# Changing a minibinder against a TRAM domain-containing protein

The target is a TRAM domain-containing protein from Actinomycetes.

Target sequence: MSAVLDGLHPAPGERIADLYAGAGLFTVPLARAVGPEGSVLSVEGAPGTSRDARRNLHGQDHVSIVQGRVDAVLGRWSEPLDAVLLDPPRAGAGKKVVRQIVQARPRAVGYVSCDPASFARDLGYFLAAGWSLDTLRVLDLYPHTHHMESFARLLPPPA

Starting binder: MKVLAMYESERFNSVTAFIEDDDGNLAIVRYDKDADFDGDPILFIYYTNGSTVKYTDKDEAEALIDYLRRLAR

Backbone model:
Amino acid sequence: MSAVLDGLHPAPGERIADLYAGAGLFTVPLARAVGPEGSVLSVEGAPGTSRDARRNLHGQDHVSIVQGRVDAVLGRWSEPLDAVLLDPPRAGAGKKVVRQIVQARPRAVGYVSCDPASFARDLGYFLAAGWSLDTLRVLDLYPHTHHMESFARLLPPPA
Amino acid sequence: MKVLAMYESERFNSVTAFIEDDDGNLAIVRYDKDADFDGDPILFIYYTNGSTVKYTDKDEAEALIDYLRRLAR
């Protein structure tokens, strides 16, 4: 069980978004953790990567694999989200995506980053929206890469 | 200045630190010990406000990392 999932604490019945999901490496254990009464929205822009995710998750009725830009998918998504995990590219998620996540008001956000510059910038957007940083870690999630990953758990401001 | 978390990687020969300055600004420090081009930055401080501080001098970068190590203990 990865430290990322432990940080996010997915629970049975929850609705969780896995943004920039790639081939579904986090989507698979998230789907297992929330179970058939929960759901996972898995978003990835790359068509080849989305085909790999669909293959890995075939038969999982509570998982929605969506190919598309994250901001476009979130802009039309109307279901509640209990938690959000994002693993954006080196450029980061950007201000629009962060604002969309903030507006959805999940109980927690997990942010996995391979680039400290975009990570700091995106964290700044969450902090400016009143969110707090609860957990910071450096992880070796992708052993065939030459970069360490960083992980942050972000919590919404009190209601 | 506070050190919120600090990781030294032998595999990547690098240091990553999360810091908060005296004004409450959050930043990420990344030091790559294997940087091999003279004059290129080897240590970066990325502030969440968008500012970046760069070090090209190894002695200055090591001094900063040593300072952060003392704060993290």

All structures and changes in binding described here are computed predictions, not measurements.

## Phe12→Ile

The binder's Phe12 sits in a loop, resting against the target's His146, His147 and Met148. With isoleucine there, the mutant scores above the starting design and becomes the baseline. Ile12 keeps the same partners, and the binder's neighbouring Arg11 gains a hydrogen bond to the backbone of target His147. The smaller, branched side chain probably lets the two loops settle closer together.

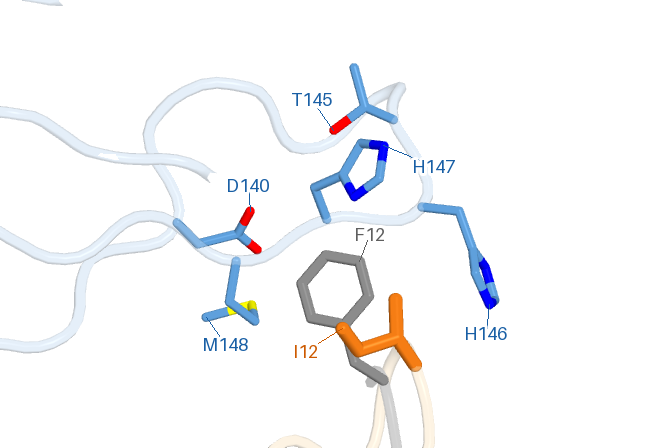
Phe12→Ile, with the old side chain in gray, the new one in orange, and target residues including His146, His147 and Met148 in blue. Each close-up shows one of several predicted models, with close polar atoms joined by dashes; the text counts only contacts that most of the models share.

## Tyr7→Phe, Ile28→Phe, Arg30→Trp and Tyr46→Phe

These changes span the binder's sheet. Tyr7 touches the target's Val138 and Met148, while Ile28, Arg30 and Tyr46 surround target Pro116, with Ile28 also reaching Phe119 and Ala120, and Tyr46 reaching Ala117.

The mutant scores far below the baseline. It has no reliable docked position, so its contacts cannot be read. Larger rings at 28 and 30 may crowd the target's helix, but no single change can be blamed.

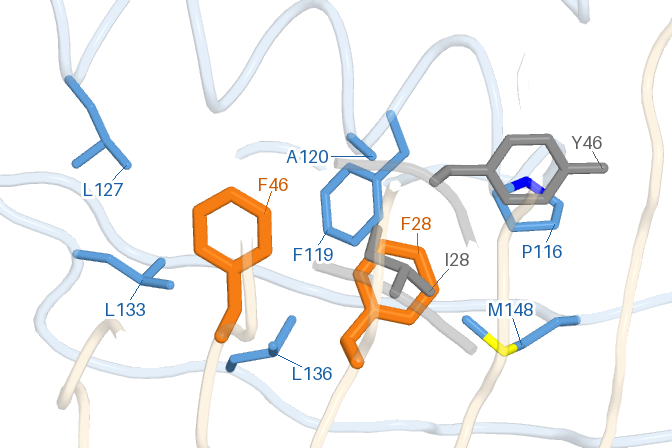
Ile28→Phe and Tyr46→Phe, shown with target Pro116, Phe119 and Ala120.

## Ala5→Asp, Thr16→Leu, Arg30→Glu and Asp40→Ser

On the binder's first three strands, Ala5 grazes target Leu136, Thr16 lies against Val138, and Arg30 against Pro116. Asp40, in a binder loop, has no lasting contact.

This combination scores above the baseline, and all four changes carry forward. Asp5 hydrogen-bonds to the backbone of target Val138, and Leu16 bridges Val138 and Pro116. Glu30 still touches Pro116, Ser40 stays out of the interface, and the binder's Phe18 picks up target Arg137. The new hydrogen bond and leucine's longer nonpolar reach are plausible contributors, though neither is isolated.

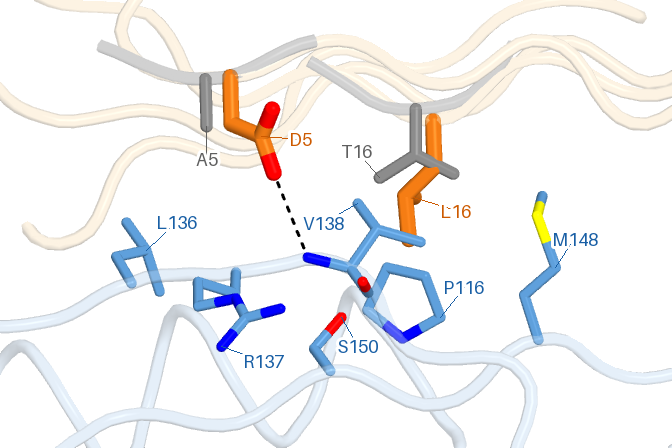
Thr16→Leu and Ala5→Asp, shown with target Pro116, Leu136, Arg137 and Val138.

## Ile12→Thr and Leu26→Glu

The binder's Ile12 holds the target's His146, His147 and Met148. Leu26, on its third strand, only brushes target Leu123, Leu127, Leu133 and Leu136.

Together the changes score far below the baseline. Thr12 leaves its old partners for Asp140, and Glu26 lies against Leu127. The binder's Ser9 also loses Met148, and its Phe18 loses Ser150. A weaker nonpolar anchor in the loop and a charge among leucines could both be costly.

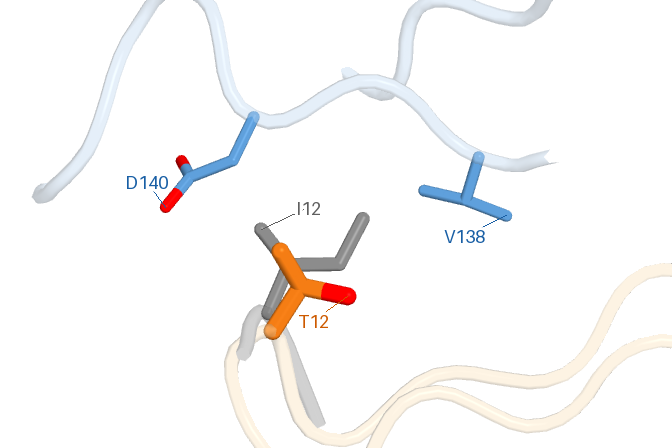
Ile12→Thr near target Val138 and Asp140, with the old binder superposed on the new pose.

## Ile12→Leu and Phe18→Tyr

Here the change at binder Ile12, beside the target's histidine loop, comes with one at Phe18. That ring projects from the binder's second strand onto target Phe119, Leu136, Arg137, Val138 and Ser150.

The pair scores below the baseline. Leu12 retains the isoleucine's partners. Tyr18 hydrogen-bonds to Ser150 and the Arg137 backbone but loses Phe119. Accommodating the hydroxyl may displace the ring, although the altered branching at 12 could matter too.

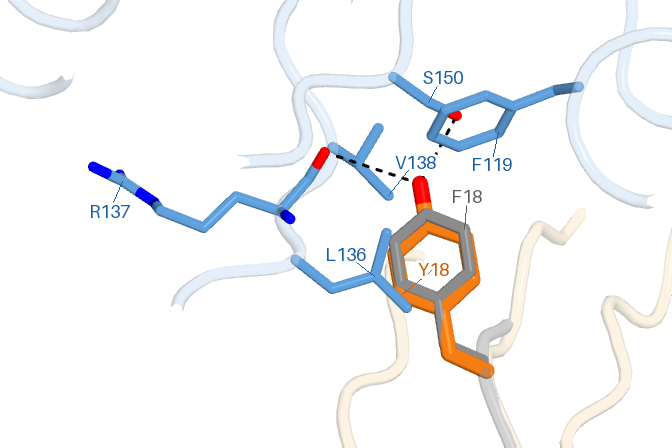
Phe18→Tyr, shown with target Phe119, Leu136, Arg137, Val138 and Ser150.

## Arg11→Asn and Ile12→Trp

The binder's Arg11 forms a salt bridge with target Asp140, leans on Pro143, and hydrogen-bonds to the backbones of Pro143, Thr145 and His147. Ile12 sits next to it, against His146, His147 and Met148.

With both replaced, the design scores below the baseline. Asn11 makes no persistent contact. Trp12 shifts to His144, Thr145 and His146, hydrogen-bonding to the Thr145 backbone. That probably cannot make up for the arginine, whose length and charge suit a loop offering a carboxylate and backbone carbonyls.

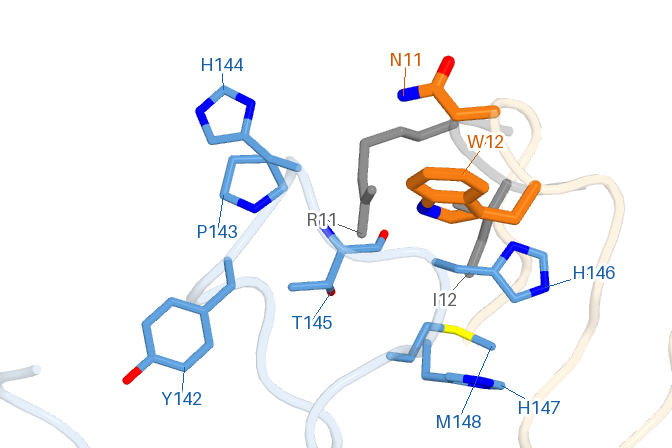
Ile12→Trp and Arg11→Asn, shown with the target loop from Tyr142 to Met148.

## Phe18→Leu

The binder's Phe18 spans the target's helical Phe119 and its strand residues Leu136, Arg137, Val138 and Ser150. Leucine in its place scores below the baseline. Of those partners, Leu18 keeps only Leu136, and a new contact between binder Thr48 and target Leu123 does not compensate. Hydrophobicity alone seems insufficient here without the breadth of a ring.

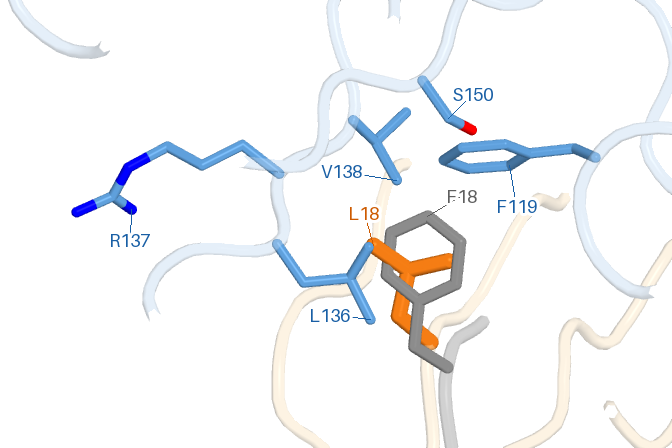
Phe18→Leu, shown with target Phe119, Leu136, Arg137, Val138 and Ser150.

## Leu26→Trp

The binder's Leu26 lies just within reach of target Leu123, Leu127, Leu133 and Leu136. The tryptophan mutant scores below the baseline. Trp26 does settle against Leu133, so the contacts do not explain the loss. The bulky indole may simply fit awkwardly.

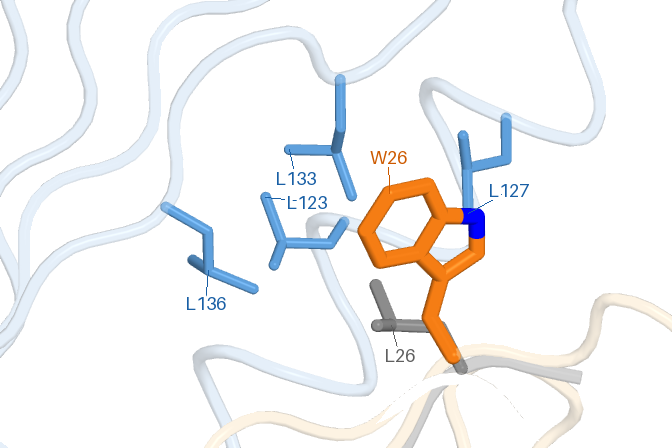
Leu26→Trp, shown with target Leu123, Leu127, Leu133 and Leu136.

## Arg11→Ser and Phe18→Ser

Serine replaces both the binder's Arg11, which is bonded to target Asp140 and the nearby loop backbone, and its Phe18, which covers the patch around Phe119 and Val138.

The result scores far below the baseline. Ser11 hydrogen-bonds to Asp140 and touches Pro143, but the salt bridge and backbone bonds are gone. Ser18 scarcely reaches Leu136. The binder's Asp5 also loses its bond to Val138, and Ile12 loses His147, suggesting that removing both large side chains unsettles their surroundings.

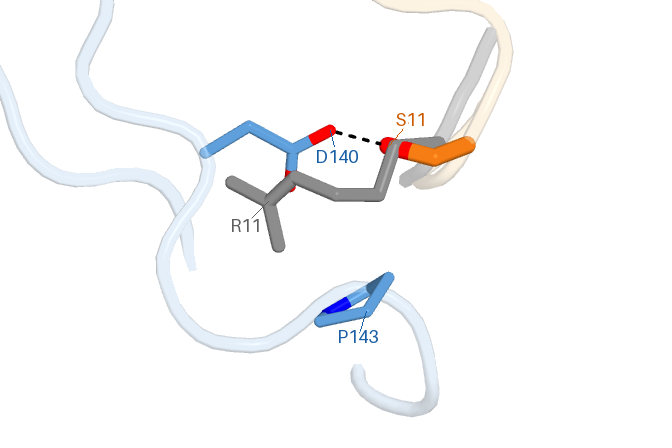
Arg11→Ser near target Asp140 and Pro143, with the old binder superposed on the new pose.

## Ser14→Leu, Phe18→Trp, Ile28→Trp and Thr48→Tyr

Each change enlarges a binder side chain. Ser14 grazes target Met148, Phe18 covers the patch around Leu136 and Val138, Ile28 meets Phe119 and Ala120, and Thr48, in a loop, meets Ala120 and Leu127.

This mutant scores far below the baseline. Leu14 finds no steady partner. Trp18 gains Pro116 and a hydrogen bond to Ser150 but gives up Arg137 and Val138. Trp28 moves to Pro116 and Val138, and Tyr48 keeps only Ala120. The added bulk probably forces the sheet to sit differently.

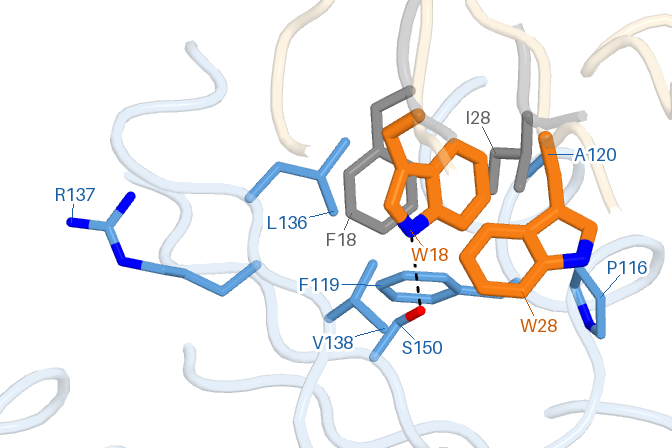
Phe18→Trp and Ile28→Trp, shown with target Pro116, Phe119, Leu136, Val138 and Ser150.

## Ile28→Asp and Thr48→Leu

Both binder positions face a target helix, Ile28 at Phe119 and Ala120, and Thr48 at Ala120 and Leu127. The double change scores far below the baseline, and no dependable pose emerges. Burying aspartate against nonpolar residues is the likelier problem, but the leucine cannot be cleared.

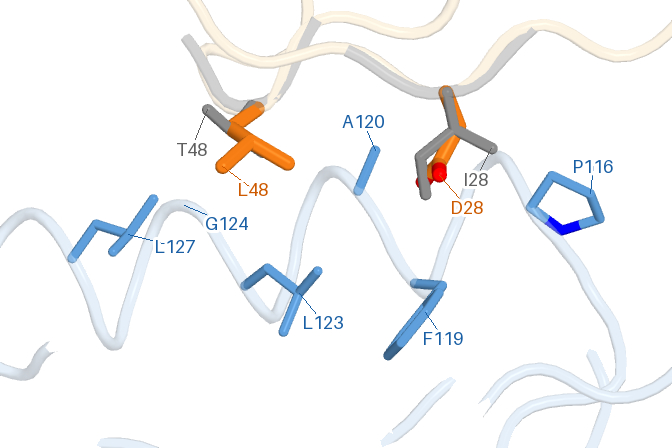
Thr48→Leu and Ile28→Asp near target Phe119, Ala120 and Leu127, with the mutant superposed on the earlier design's pose.

## Tyr7→Lys and Leu26→Ile

Tyr7, on the binder's first strand, rests on target Val138 and Met148, while Leu26 makes only glancing contact with the target's leucine cluster.

The mutant scores above the baseline and takes its place. Lys7 keeps both partners, presumably through the nonpolar stem of its side chain, and Ile26 now presses on Leu133. The binder's Asp5, Leu16 and Ile28 gain contacts with Arg137, Met148 and Pro116, respectively. A slimmer residue at 7 and a strand-favouring one at 26 may seat the sheet more closely, though their effects are not separated.

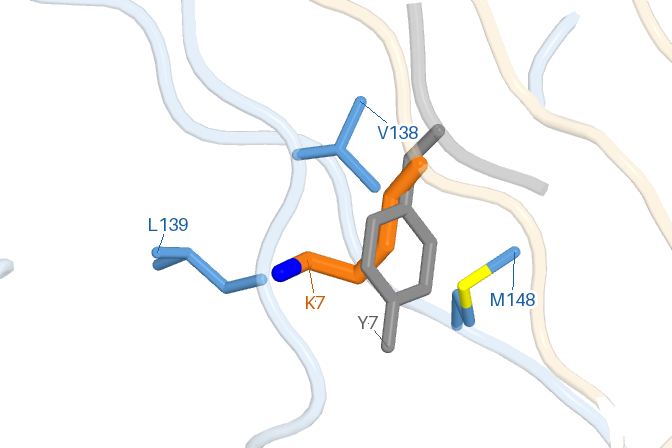
Tyr7→Lys, shown with target Val138, Leu139 and Met148.

## Phe18→His and Thr48→Val

The binder's Phe18 still touches target Phe119, Leu136, Arg137, Val138 and Ser150, and Thr48 now touches Ala120, Leu123 and Leu127.

This pair scores about level with the baseline and is not kept. His18 loses Phe119 but retains the rest and hydrogen-bonds to Ser150. Val48, nearly the same shape as threonine, keeps the same partners. Both changes roughly preserve shape, which may be why so little shifts.

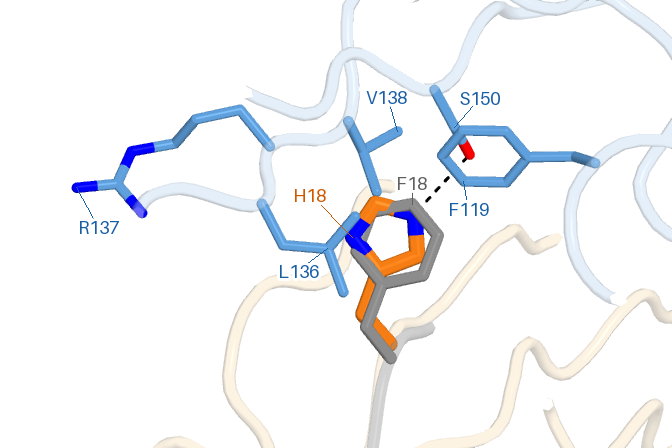
Phe18→His, shown with target Phe119, Leu136, Arg137, Val138 and Ser150.

## Lys7→Trp, Ile12→Val, Ile28→Glu and Glu30→Arg

In the binder, Lys7 touches target Val138 and Met148, and Ile12 touches His146, His147 and Met148. Ile28 covers Pro116, Phe119 and Ala120, with Glu30 also on Pro116.

The four changes score far below the baseline. Trp7 and Arg30 keep their predecessors' partners, but Val12 holds only His146. Glu28 hydrogen-bonds to Ser150 and retains Pro116 while abandoning Phe119 and Ala120. The binder's Arg11 also loses its bond to His147. Thinner packing at both the loop and the helix is a likely cause.

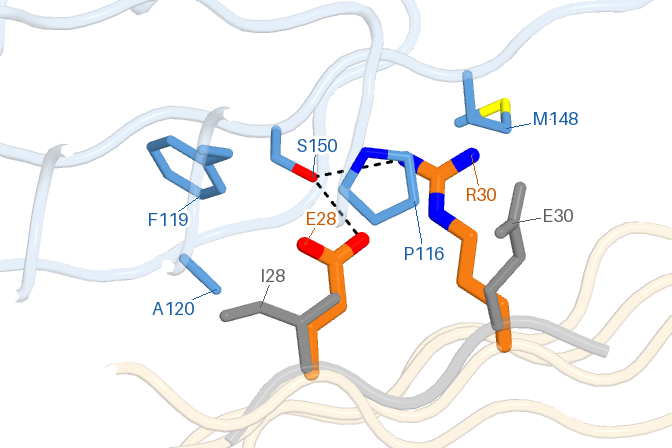
Ile28→Glu and Glu30→Arg, shown with target Pro116, Phe119, Ala120 and Ser150.

## Asp5→Thr and Phe18→Asn

The binder's Asp5 touches target Arg137 and hydrogen-bonds to the Val138 backbone, and Phe18 covers the adjoining surface through to Phe119 and Ser150.

Replacing both leaves the design scoring far below the baseline. Thr5 keeps Arg137 but loses the hydrogen bond, and Asn18, like leucine earlier, reaches only Leu136. Both changes probably loosen the hold on the same target strand.

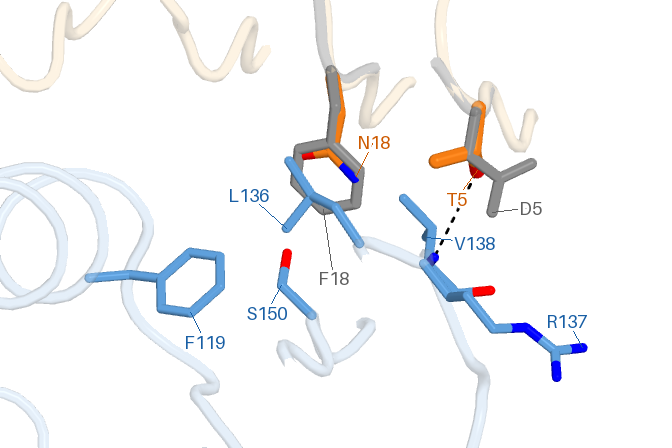
Phe18→Asn and Asp5→Thr, shown with target Leu136, Arg137 and Val138.

## Phe18→His

This time the binder's Phe18, against target Phe119, Leu136, Arg137, Val138 and Ser150, changes alone. The mutant scores about the same as the baseline, which stays in place. His18 again trades Phe119 for a hydrogen bond to Ser150, and binder Asp5 packs against Val138. A compact, flat ring apparently serves here even when polar. The comparison also suggests that Thr48→Val was roughly neutral.

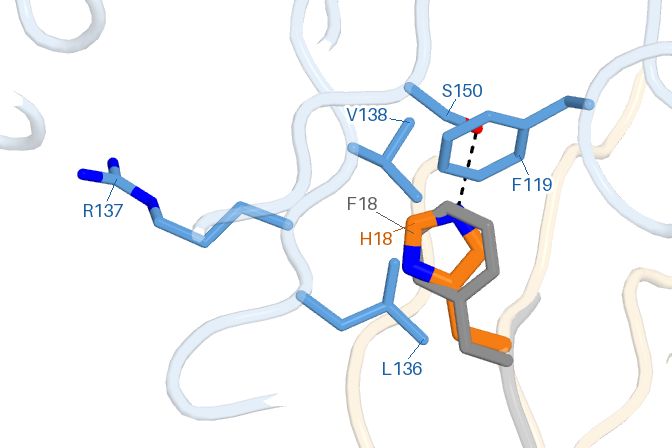
Phe18→His as a single change, shown with target Phe119, Leu136, Val138 and Ser150.

## Val15→Arg

Val15, on the binder's second strand, only skims target Met148. With arginine there, the design scores below the baseline. Arg15 makes no better contact, and binder Thr48 loses target Leu123. The contacts offer little explanation, though valine may help support the binder's own strand.

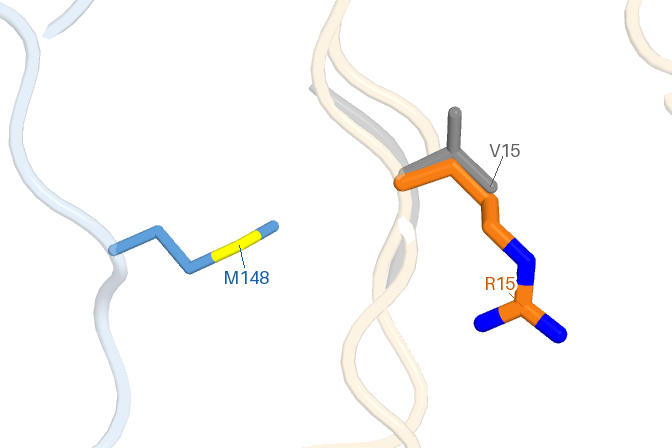
Val15→Arg, shown with target Met148.

## What the target wants from a binder

The best design is the baseline established by Tyr7→Lys and Leu26→Ile, which also carries Phe12→Ile, Ala5→Asp, Thr16→Leu, Arg30→Glu and Asp40→Ser. It scores far above the start, with a confidently predicted interface.

Final binder: MKVLDMKESERINSVLAFIEDDDGNIAIVEYDKDADFDGSPILFIYYTNGSTVKYTDKDEAEALIDYLRRLAR

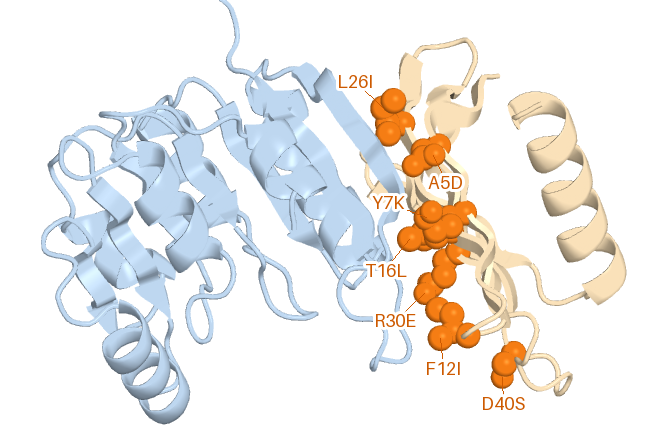
The final complex, with the target in pale blue, the binder in pale orange, and side chains that differ from the start as orange spheres.

At the target's loop, the predictions favor arginine at binder position 11, pairing with Asp140 and the surrounding backbone. Beside it they favor isoleucine at 12, against His146, His147 and Met148.

Along the target's strands, they favor a compact ring at binder position 18, either phenylalanine or histidine. The best design surrounds it with Asp5 bonded to the Val138 backbone, Lys7 and Leu16 lying over Val138 and Met148, and Ile26 against Leu133, although each of these arrived with other changes.

On the helical patch, the predictions favor keeping binder Ile28 against Pro116, Phe119 and Ala120, flanked by Glu30 and Tyr46. A small branched residue at 48, threonine or valine, suits Ala120, Leu123 and Leu127.

They disfavor leucine at 18, tryptophan at 26 and arginine at 15, each tested alone. Evidence from combined changes also argues against shortening Arg11, putting small polar residues at 12 or 18, placing acids at 26 or 28, and loading the sheet with large aromatics. Across these models, a close fit appears to matter more than added bulk or an extra hydrogen bond.